# Reshaping an antibody interface on the recombinase XerD

The binder covers a mostly helical surface on the C-terminal part of XerD, an integrase/recombinase from the Microgenomates group. This surface mixes aliphatic side chains with histidines and amides, includes a short loop between helices, and has the target's N-terminus at one edge. Every structure here is computed, and every statement about binding is inferred from those models, with nothing measured.

Target sequence: MVKSHPFLTEKDLEKILNAPINCHPSQRFIINTIIQLLWDSGARISEVTNLKVEDFDSNEKFLTLRNTKNKQDRIVPVTDRVSKALTELVGGRKTGYIFKGRLDKPMSRLSAYFALKRRVTASGINKNIRPHSFRHHFITDKLNKGAVLPQVQRFVGHTSLSSTSLYYHYTQADLRKVLEI

Starting antibody Fv: VH: QVQLVQSGAEVKKPGSSVKVSCKASGGTFSAYLISWVRQAPGQGLEWMGWILINEGIPNYAQKFQGRVIITADESSNTAYMELNSLKSEDTAVYYCAKPHPKKTKKKKLVNTKAYEIWGQGTMVTVSS VL: DIVLTQTPLSLPVSLGDQASISCRSSQSVKDSYGNNYLHWYLQKPGQSPKLLIYKASNRFSGVPDRFSGSGSGTDFTLKISRVEAEDLGVYFCSQAKSVDSQTFGAGTKLELK

Predicted structure:
């Protein structure tokens, strides 16, 4: 049997965000913010869990996503809703991880992964939803809405075989347009 | 300019599988999205699915769920379509195709969602 | 799935005639921004399809101006003002409102009387 990748819907997102999980309200807010960011930006879960306070520009609503796998960092815009949530999580802090675990260490990728899986289970969705399912949704949704492929690829951090690619000079304004559709 | 070159014709027995390749060549490789479309002799076109090469996860037309496997090899700029449990009805020419962004008069790129570049087609014949 | 119904299925013509081909969709192919993701292709015998018209009315590069497309929502037309021998073949409409569920019309064969 060929295994197909599960296709996320907005209804699925609502169920996951509102899943009946008995946890501390602050943990619910942290995990909801992670999930919303995965949905709104197509970021990898490792990029999200590694975010530091200095990576978030609350005035311009940008994040610096640091990709430890290929070492190619990128600056991407964020939605108003994610920006508000990140601002609340950061508070008055000037340093440290946005998504804290124990002892001022980052929330581990594995902890965030299992928190997501618990949400999916509690939501009653009968799909094998993983963090990458959110990234696949983001890419597909933006292509469906008419975003050009190179802009979407720049947004999600695809490496072109040609480093002199035709679309090398996309502005932050261009990327924000991808986000707003 | 970019060309899509497909593997050669194949003759297969019912119940077997076929795997067709589609290699992008020329210029800058801009064929990050490859679709597969088939055409039975004397018939219309059927969309089978697409893959975004850099993500490696395909999307399939519902009709072909469970029988088609679409994959890609980013390092060789090649997409593949494998169709399993072949029947005589699967006799067709199989095409790969890709969109190409179009600049408007205002020199902005647009996504047409159309297929501007097509492979030459691969005839697959399923007979006993 | 959005079903595309082309009429006629066969269109005999003489060279120099005007030709008109209809494509009707079971659901609107217009997105919330007003884009009609309805395309027209020509396939000559033994060849791959070639894009003629994208997004209902836009001629693709190199397509002669005797080809024009019109329509919106569910009802679309391809017109050829003066048919030439090189225009003979099968014309397909297609829709890509969703990149995950694309469909084609059955085709219209443009052929000599």
């Amino acid at each position: 049997m060929v295994k197909s990748h599960p296709f996320l819907t907005e209804k699925d997102l609502e169920k996951i965000l509102n899943a009946p999980i008995n946890c501390h309200p602050s943990q619910r807010f942290i995990i909801n913010t992670i999930i919303q960011l995965l949905w709104d930006s197509g970021a990898r879960i490792s990029e999200v869990t590694n975010l530091k306070v200095e990576d978030f520009d609350s005035n311009e609503k940008f994040l610096t996503l640091r990709n430890t796998k290929n070492k190619q960092d990128r600056i991407v815009p964020v939605t108003d809703r994610v920006s508000k949530a990140l601002t609340e999580l950061v508070g008055g802090r000037k340093t440290g991880y946005i998504f804290k675990g124990r002892l001022d260490k980052p929330m581990s990728r594995l902890s965030a992964y299992f928190a997501l899986k618990r949400r999916v289970t509690a939501s009653g969705i009968n799909k094998n939803i993983r963090p990458h399912s959110f990234r696949h949704h983001f890419i597909t949704d933006k292509l469906n809405k008419g975003a050009v492929l190179p802009q979407v690829q720049r947004f999600v951090g695809h490496t072109s075989l040609s480093s002199t690619s035709l679309y090398y000079h996309y502005t932050q304004a261009d990327l924000r347009k991808v986000l707003e559709i | 300019q970019v060309q899509l070159v497909q593997s050669g014709a194949e003759v297969k027995k019912p119940g077997s599988s076929v795997k067709v390749s589609c290699k992008a060549s020329g210029g800058t490789f801009s064929a990050y999205l490859i679709s597969w479309v088939r055409q039975a002799p004397g018939q219309g076109l059927e969309w089978m699915g697409w893959i975004l090469i850099n993500e490696g996860i395909p999307n399939y037309a519902q009709k072909f769920q469970g029988r088609v496997i679409i994959t890609a090899d980013e390092s060789s700029n090649t997409a593949y379509m494998e169709l399993n449990s072949l029947k005589s009805e699967d006799t067709a020419v199989y095409y790969c195709a890709k969109p190409h962004p179009k600049k408007t008069k205002k020199k902005k790129l647009v996504n047409t969602k159309a297929y501007e570049i097509w492979g030459q087609g691969t005839m697959v014949t399923v007979s006993s | 799935d959005i079903v595309l119904t082309q009429t006629p299925l066969s269109l005999p013509v003489s060279l120099g005639d005007q030709a008109s081909i209809s494509c009707r969709s079971s659901q609107s192919v217009k997105d919330s921004y007003g884009n009609n993701y309805l395309h027209w292709y020509l396939q000559k015998p033994g060849q791959s399809p070639k894009l003629l018209i994208y997004k209902a009315s836009n001629r693709f590069s190199g397509v002669p101006d005797r080809f024009s497309g019109s329509g919106s929502g569910t009802d679309f037309t391809l017109k050829i003002s003066r048919v030439e021998a090189e225009d003979l073949g099968v014309y397909f409409c297609s829709q890509a409102k969703s990149v995950d569920s694309q469909t084609f019309g059955a085709g219209t064969k443009l052929e000599l009387k």

Antibody residues are marked HC (heavy chain) or LC (light chain), and unmarked residues belong to the target. Numbering is sequential along each chain. Each variant is compared with the parent sequence, meaning the best design up to that point.

At the outset, CDR-H2 lies against Ile139, Leu149 and His158, and HC Glu55 forms a salt bridge with Arg135. CDR-H3 covers the loop from Gly146 to Val148, while HC Lys113 and the backbone of LC Val99 both hydrogen-bond to Asn144.

## LC tyrosine 33 to lysine

With LC tyrosine 33 changed to lysine, binding to the target is predicted to be enhanced. The tyrosine, in CDR-L1, only brushes Lys145 and Ile181, and the lysine retains just the light contact with Ile181. A flexible, positive side chain may suit the end of the target chain, although contacts this faint do not establish a cause. The lysine is carried forward.

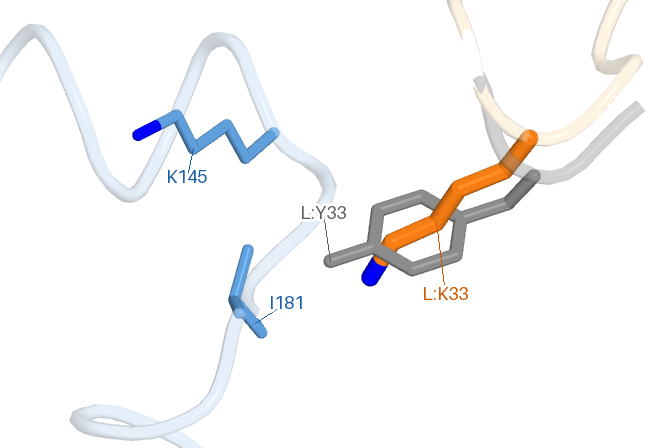
LC tyrosine 33 to lysine near Lys145 and Ile181, with the old side chain in gray, the new one in orange and target residues in blue. These views use one predicted model apiece and draw its polar contacts as dashes; the text counts only contacts that most of the models share.

## HC tyrosine 32 to leucine and leucine 33 to asparagine

The mutant combining HC tyrosine 32 to leucine with HC leucine 33 to asparagine is expected to bind less avidly than the parent sequence. In CDR-H1, HC Tyr32 rests against Gln153, whereas its replacement merely grazes Gln153 and Leu149. HC Leu33 lies at the fringe of Leu143 and Leu149, and the asparagine sits more closely against Leu149.

Losing the aromatic face could be costly, as could pressing a polar amide against a leucine, but the two effects cannot be separated. Neither substitution is kept.

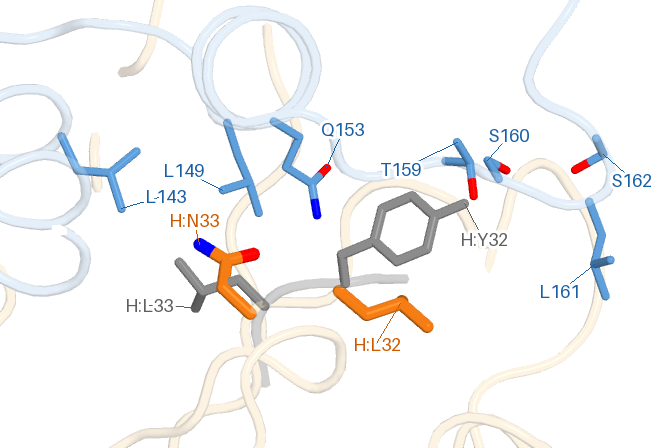
HC tyrosine 32 to leucine and leucine 33 to asparagine, with Leu143, Leu149 and Gln153.

## HC leucine 52 to isoleucine

In the presence of HC leucine 52 to isoleucine, modelled binding appears essentially unaffected. The leucine reaches from CDR-H2 to Ile139, Leu149 and His158, while the isoleucine holds only Leu149. Elsewhere, HC Pro101 gains Val148 and HC Asn111 loses its packing against Ala147. Either aliphatic shape seems acceptable beside Leu149, and the leucine stays.

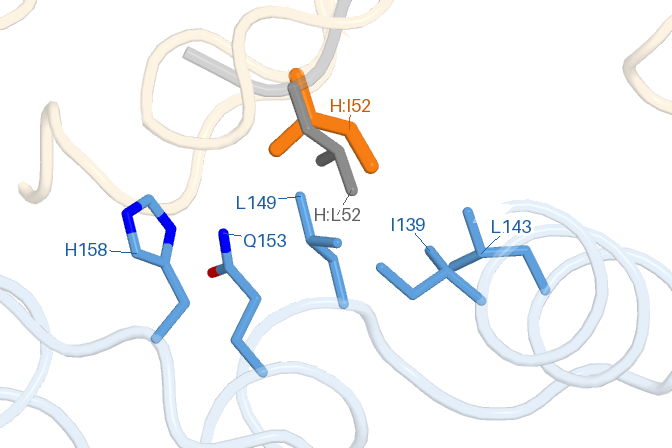
HC leucine 52 to isoleucine among Ile139, Leu143, Leu149 and His158.

## HC serine 30 to asparagine and LC valine 99 to isoleucine

Set against the parent sequence, the variant with HC serine 30 to asparagine and LC valine 99 to isoleucine is predicted to bind tighter. HC Ser30 has no persistent partner, and the asparagine only just reaches Ser160. In CDR-L3, LC Ile99 preserves the valine's backbone hydrogen bond to Asn144 and adds packing against Thr140 and Leu143.

An extra carbon filling space along the helix is an appealing explanation, but neither change is tried alone. Both are carried forward.

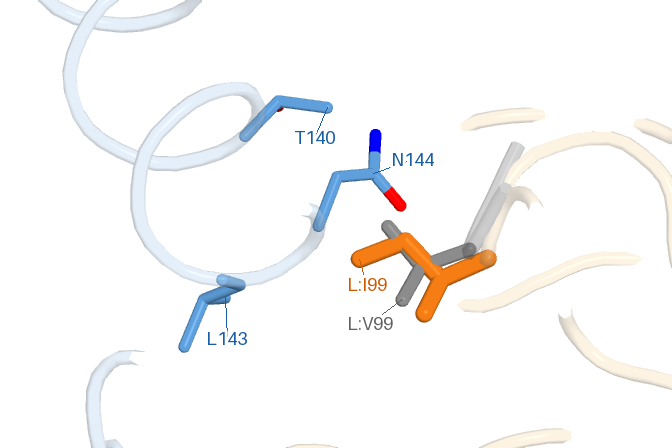
LC valine 99 to isoleucine beside Thr140, Leu143 and Asn144.

## HC phenylalanine 29 to tyrosine and valine 110 to histidine

In silico, HC phenylalanine 29 to tyrosine together with HC valine 110 to histidine should lower affinity for the target. The phenylalanine skims Pro150 and Tyr167, while the tyrosine settles against both and hydrogen-bonds to Gln153. At HC position 110, valine and histidine alike are marginal neighbours of Val148.

The added contacts do not explain the loss. Either substitution might disturb the shape of its own loop, and both are dropped.

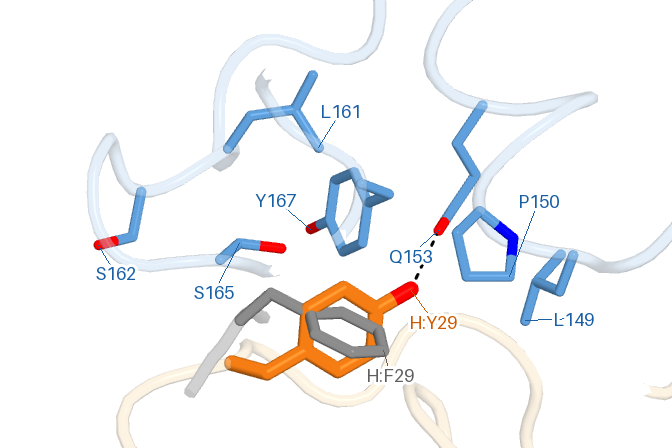
HC phenylalanine 29 to tyrosine near Pro150, Gln153 and Tyr167.

## HC asparagine 54 to leucine

Once HC asparagine 54 becomes leucine, predicted binding is roughly maintained. The asparagine hydrogen-bonds to Gln153 and lies against His158, and the leucine keeps only the His158 contact. The hydrogen bond therefore seems dispensable, perhaps because nonpolar contact with the histidine ring compensates. The parent sequence is unchanged.

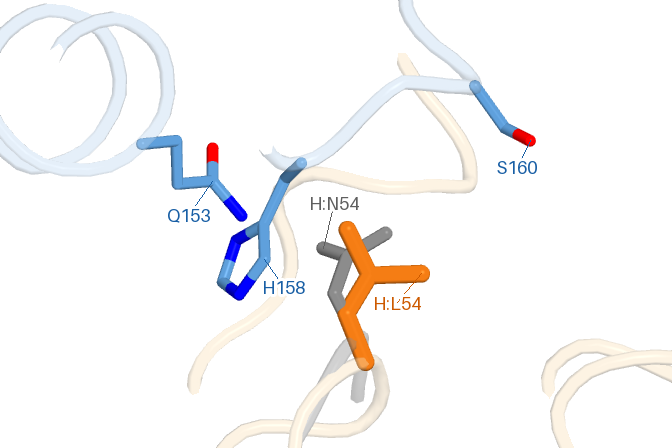
HC asparagine 54 to leucine beside Gln153, His158 and Ser160.

## HC leucine 33 to isoleucine and LC tyrosine 37 to lysine

The mutant carrying HC leucine 33 to isoleucine and LC tyrosine 37 to lysine is expected to bind far less avidly than the parent sequence. The original residues make only glancing contacts, HC Leu33 with Leu143 and Leu149, and LC Tyr37 with Gly146. Yet the variant cannot be placed reliably on the target, so there are no new contacts to interpret.

One or both residues may support the neighbouring loops, a role that a differently branched or charged side chain could fill poorly. Both substitutions are rejected.

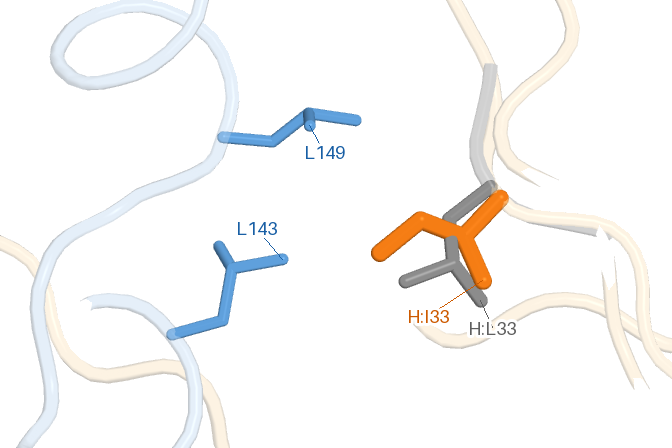
HC leucine 33 to isoleucine, with Leu143 and Leu149.

## HC asparagine 54 to leucine and LC aspartate 100 to tyrosine

In the presence of HC asparagine 54 to leucine and LC aspartate 100 to tyrosine, computed binding appears enhanced. HC Leu54 again keeps His158 and gives up the bond to Gln153. LC Asp100 is only loosely associated with Phe7, Thr140 and Asn144. The tyrosine lies against Ser4, His5, Pro6 and Asn144 and hydrogen-bonds to Thr140, linking the N-terminal segment to the helix.

The antibody also shifts. HC Leu52 gains Leu143 and HC Ile57 gains His136, while HC Glu55 loses its salt bridge to Arg135. Because the leucine alone makes little difference on this same parent sequence, the gain points to the tyrosine, whose ring offers much more packing surface than a carboxylate. Both are carried forward.

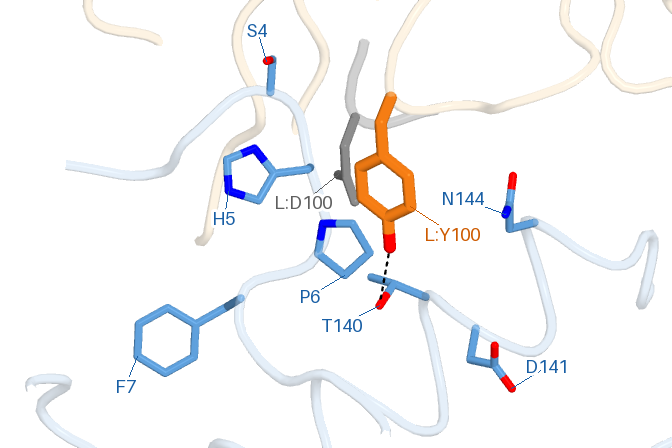
LC aspartate 100 to tyrosine, with Ser4, His5, Pro6, Thr140 and Asn144.

## HC tyrosine 32 to phenylalanine

Compared side by side, the HC tyrosine 32 to phenylalanine variant and the parent sequence are predicted to bind about the same. The tyrosine now rests on Leu149. Phenylalanine touches it more lightly, and the backbone of HC Ala31 picks up a hydrogen bond to Gln153. The hydroxyl seems to contribute little overall, and the tyrosine remains.

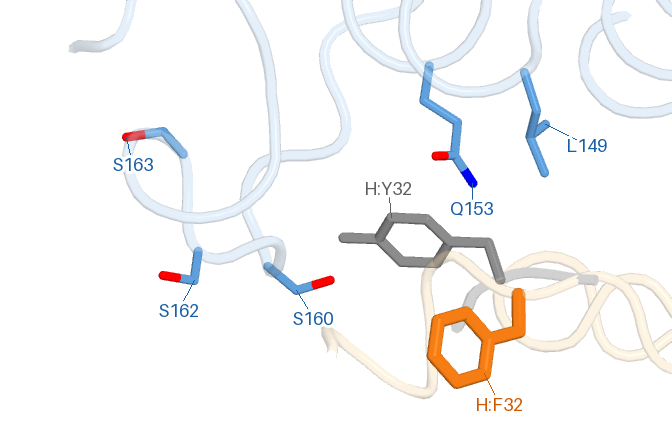
HC tyrosine 32 to phenylalanine near Leu149 and Gln153.

## HC threonine 28 to serine and asparagine 59 to aspartate

In silico, HC threonine 28 to serine with HC asparagine 59 to aspartate should sharply lower affinity. The threonine contacts Ser162, whereas the serine has no lasting partner. HC Asn59 is a loose neighbour of Ser4 and His5, but the aspartate lies against His136 and hydrogen-bonds to it. The HC Glu55 salt bridge to Arg135 returns.

Meanwhile, LC Tyr100 loses His5 and Pro6, and HC Leu52 loses Leu143. The new polar interactions may come at the expense of more valuable packing, though neither substitution can be singled out. The pair is discarded.

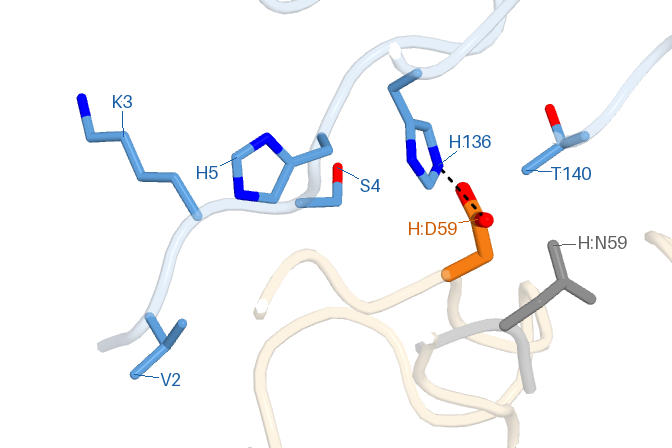
HC asparagine 59 to aspartate near Ser4, His5 and His136.

## HC proline 101 to tryptophan and leucine 109 to tyrosine

With HC proline 101 to tryptophan and HC leucine 109 to tyrosine applied, binding is predicted to be greatly reduced. Both CDR-H3 positions contact Val148 before and after. The tryptophan spreads onto Leu149 and Pro150, while the tyrosine loses the leucine's contact with Tyr168.

HC Asn111 also loses both its packing against Ala147 and its hydrogen bond to that residue's backbone. Added bulk, or the loss of proline's rigidity, may spoil the close fit between the antibody and target loops. Neither change is retained.

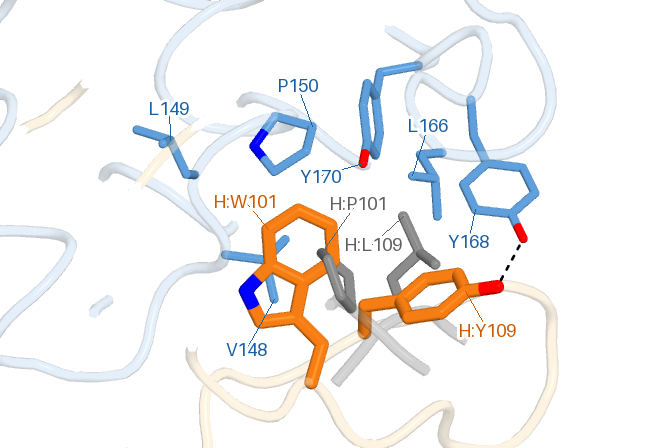
HC proline 101 to tryptophan and leucine 109 to tyrosine around Val148, Leu149, Pro150 and Tyr168.

## HC proline 58 to isoleucine

The HC proline 58 to isoleucine mutant is expected to bind more avidly than the parent sequence. Neither side chain makes sustained contact with the target. However, HC Glu55 gains a hydrogen bond to Gln153 and packing against His158, and the HC Ala31 backbone also bonds to Gln153.

The effect is probably indirect: removing proline's backbone constraint may let CDR-H2 settle more favorably. The isoleucine is carried forward.

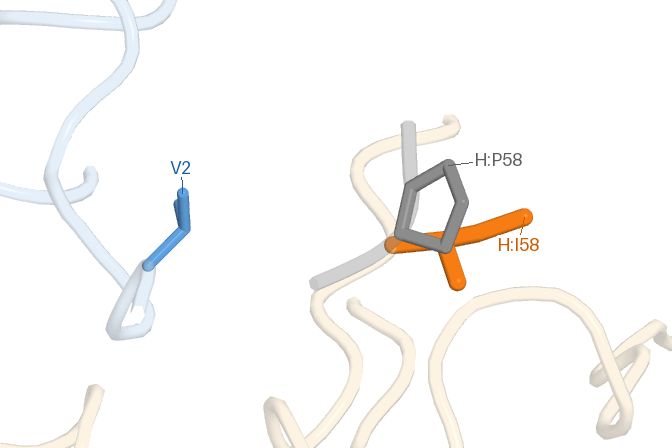
HC proline 58 to isoleucine, with Val2 of the target.

## HC tryptophan 50 to glutamate

In the presence of HC tryptophan 50 to glutamate, modelled binding appears severely diminished. The tryptophan makes only slight contact with Thr140, but with glutamate no trustworthy binding arrangement emerges. A large ring at the base of CDR-H2 plausibly braces the binding site, and a smaller, charged residue would be a poor replacement. The tryptophan stays.

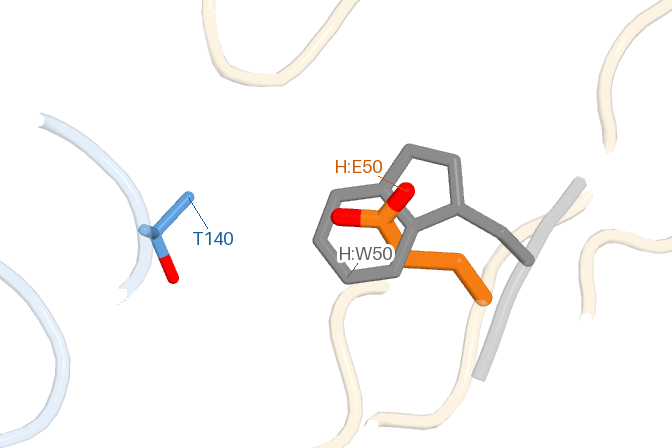
HC tryptophan 50 to glutamate beside Thr140.

## HC lysine 113 to isoleucine and LC tyrosine 100 to alanine

Relative to the parent sequence, the variant with HC lysine 113 to isoleucine and LC tyrosine 100 to alanine is predicted to bind much more weakly. The lysine lies along Asn144 and hydrogen-bonds to its backbone, which an isoleucine side chain cannot do. Alanine lacks both the ring that covers Ser4, His5 and Pro6 and the hydroxyl available to Thr140.

The modelled complex is too uncertain to show new contacts, and either loss could contribute. Both substitutions are set aside.

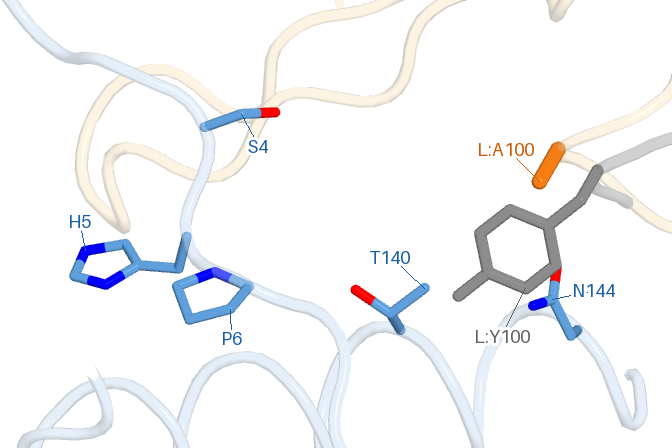
LC tyrosine 100 to alanine, with Ser4, His5, Pro6, Thr140 and Asn144.

## HC lysine 113 to arginine and LC tyrosine 100 to alanine

In silico, HC lysine 113 to arginine with LC tyrosine 100 to alanine should lower affinity substantially. Arginine preserves the lysine's interactions with Asn144 and adds a hydrogen bond to the Leu143 backbone. The alanine loses the N-terminal segment and scarcely reaches Thr140. The antibody shifts, gaining hydrogen bonds to His136 but losing the contacts of HC Leu52 with Leu143 and HC Glu55 with His158.

Since a donor survives at HC position 113, suspicion falls on the missing ring, although alanine is never tested alone. Neither change is kept.

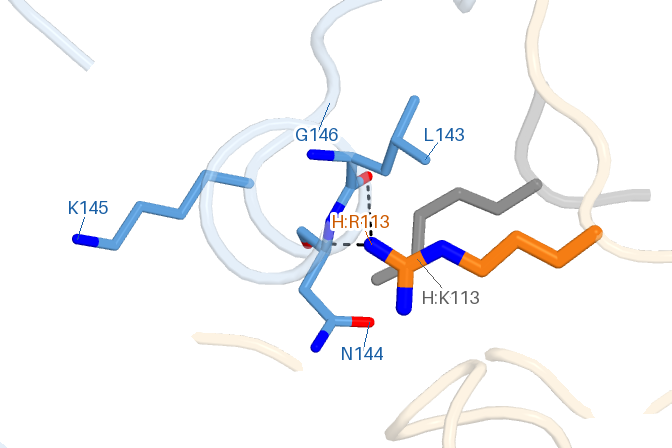
HC lysine 113 to arginine beside Leu143, Asn144, Lys145 and Gly146.

## LC tyrosine 100 to histidine

With LC tyrosine 100 changed to histidine, predicted binding is about maintained. The histidine gives up Ser4, His5, Pro6 and the Thr140 hydrogen bond, and instead lies against Phe7, as HC Ile57 and HC Asn59 now do. This suggests that different rings can engage the N-terminal segment in different ways. The tyrosine is retained.

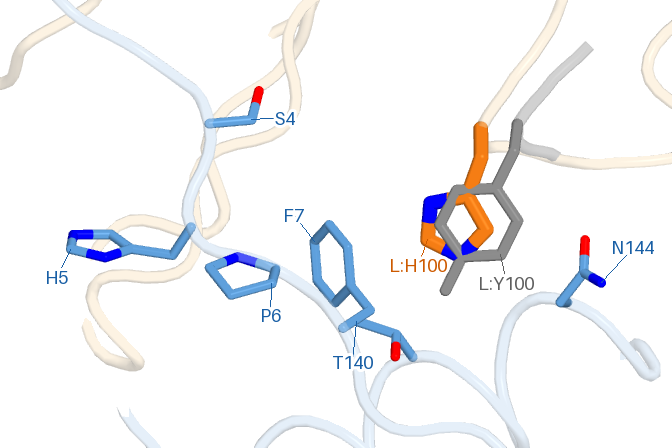
LC tyrosine 100 to histidine, with Ser4, His5, Pro6, Phe7 and Thr140.

## The resulting design and what XerD favors

The best design carries HC Asn30, Leu54 and Ile58 with LC Lys33, Ile99 and Tyr100. It is predicted to bind far better than the starting antibody, and its interface is modelled with confidence.

Final sequence: VH: QVQLVQSGAEVKKPGSSVKVSCKASGGTFNAYLISWVRQAPGQGLEWMGWILILEGIINYAQKFQGRVIITADESSNTAYMELNSLKSEDTAVYYCAKPHPKKTKKKKLVNTKAYEIWGQGTMVTVSS VL: DIVLTQTPLSLPVSLGDQASISCRSSQSVKDSKGNNYLHWYLQKPGQSPKLLIYKASNRFSGVPDRFSGSGSGTDFTLKISRVEAEDLGVYFCSQAKSIYSQTFGAGTKLELK

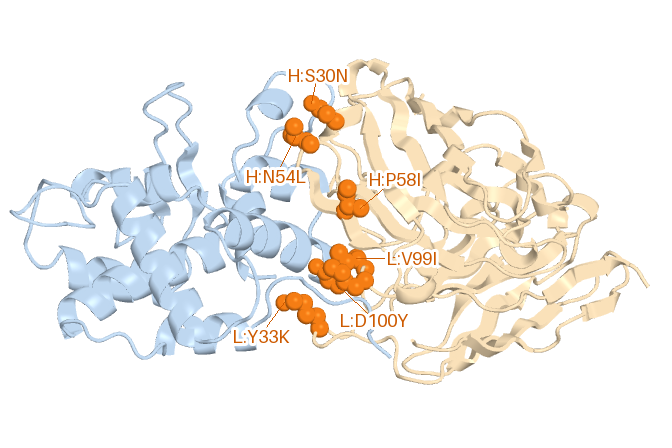
The whole final complex, with the target in pale blue, the binder in pale orange and side chains that differ from the start as orange spheres.

The predictions favor aliphatic side chains along the helical face, with HC Leu52 against Leu143 and Leu149 and HC Ile57 against His136 and Thr140. Beside His158, HC position 54 accepts leucine or asparagine, while HC Glu55 hydrogen-bonds to Gln153 and His158, supported perhaps by isoleucine in place of proline at HC position 58.

The target's loop and the adjoining helix end appear to suit compact packing and hydrogen-bond donors. HC Pro101 and HC Leu109 cover Val148, HC Asn111 bonds to the Ala147 backbone, and HC Lys113 and the LC Ile99 backbone bond to Asn144. At the edges, the models favor tyrosine or histidine at LC position 100 against the N-terminal segment, and lysine at LC position 33, which ends up hydrogen-bonded to the Ile181 backbone.

They argue against glutamate at HC position 50, and against the combinations that put bulky rings over Val148, alanine at LC position 100, or new side chains at HC position 33. Extra polar contacts seem a poor trade when existing packing is lost, and residues that hardly meet the target deserve care because they may hold the binding loops in shape.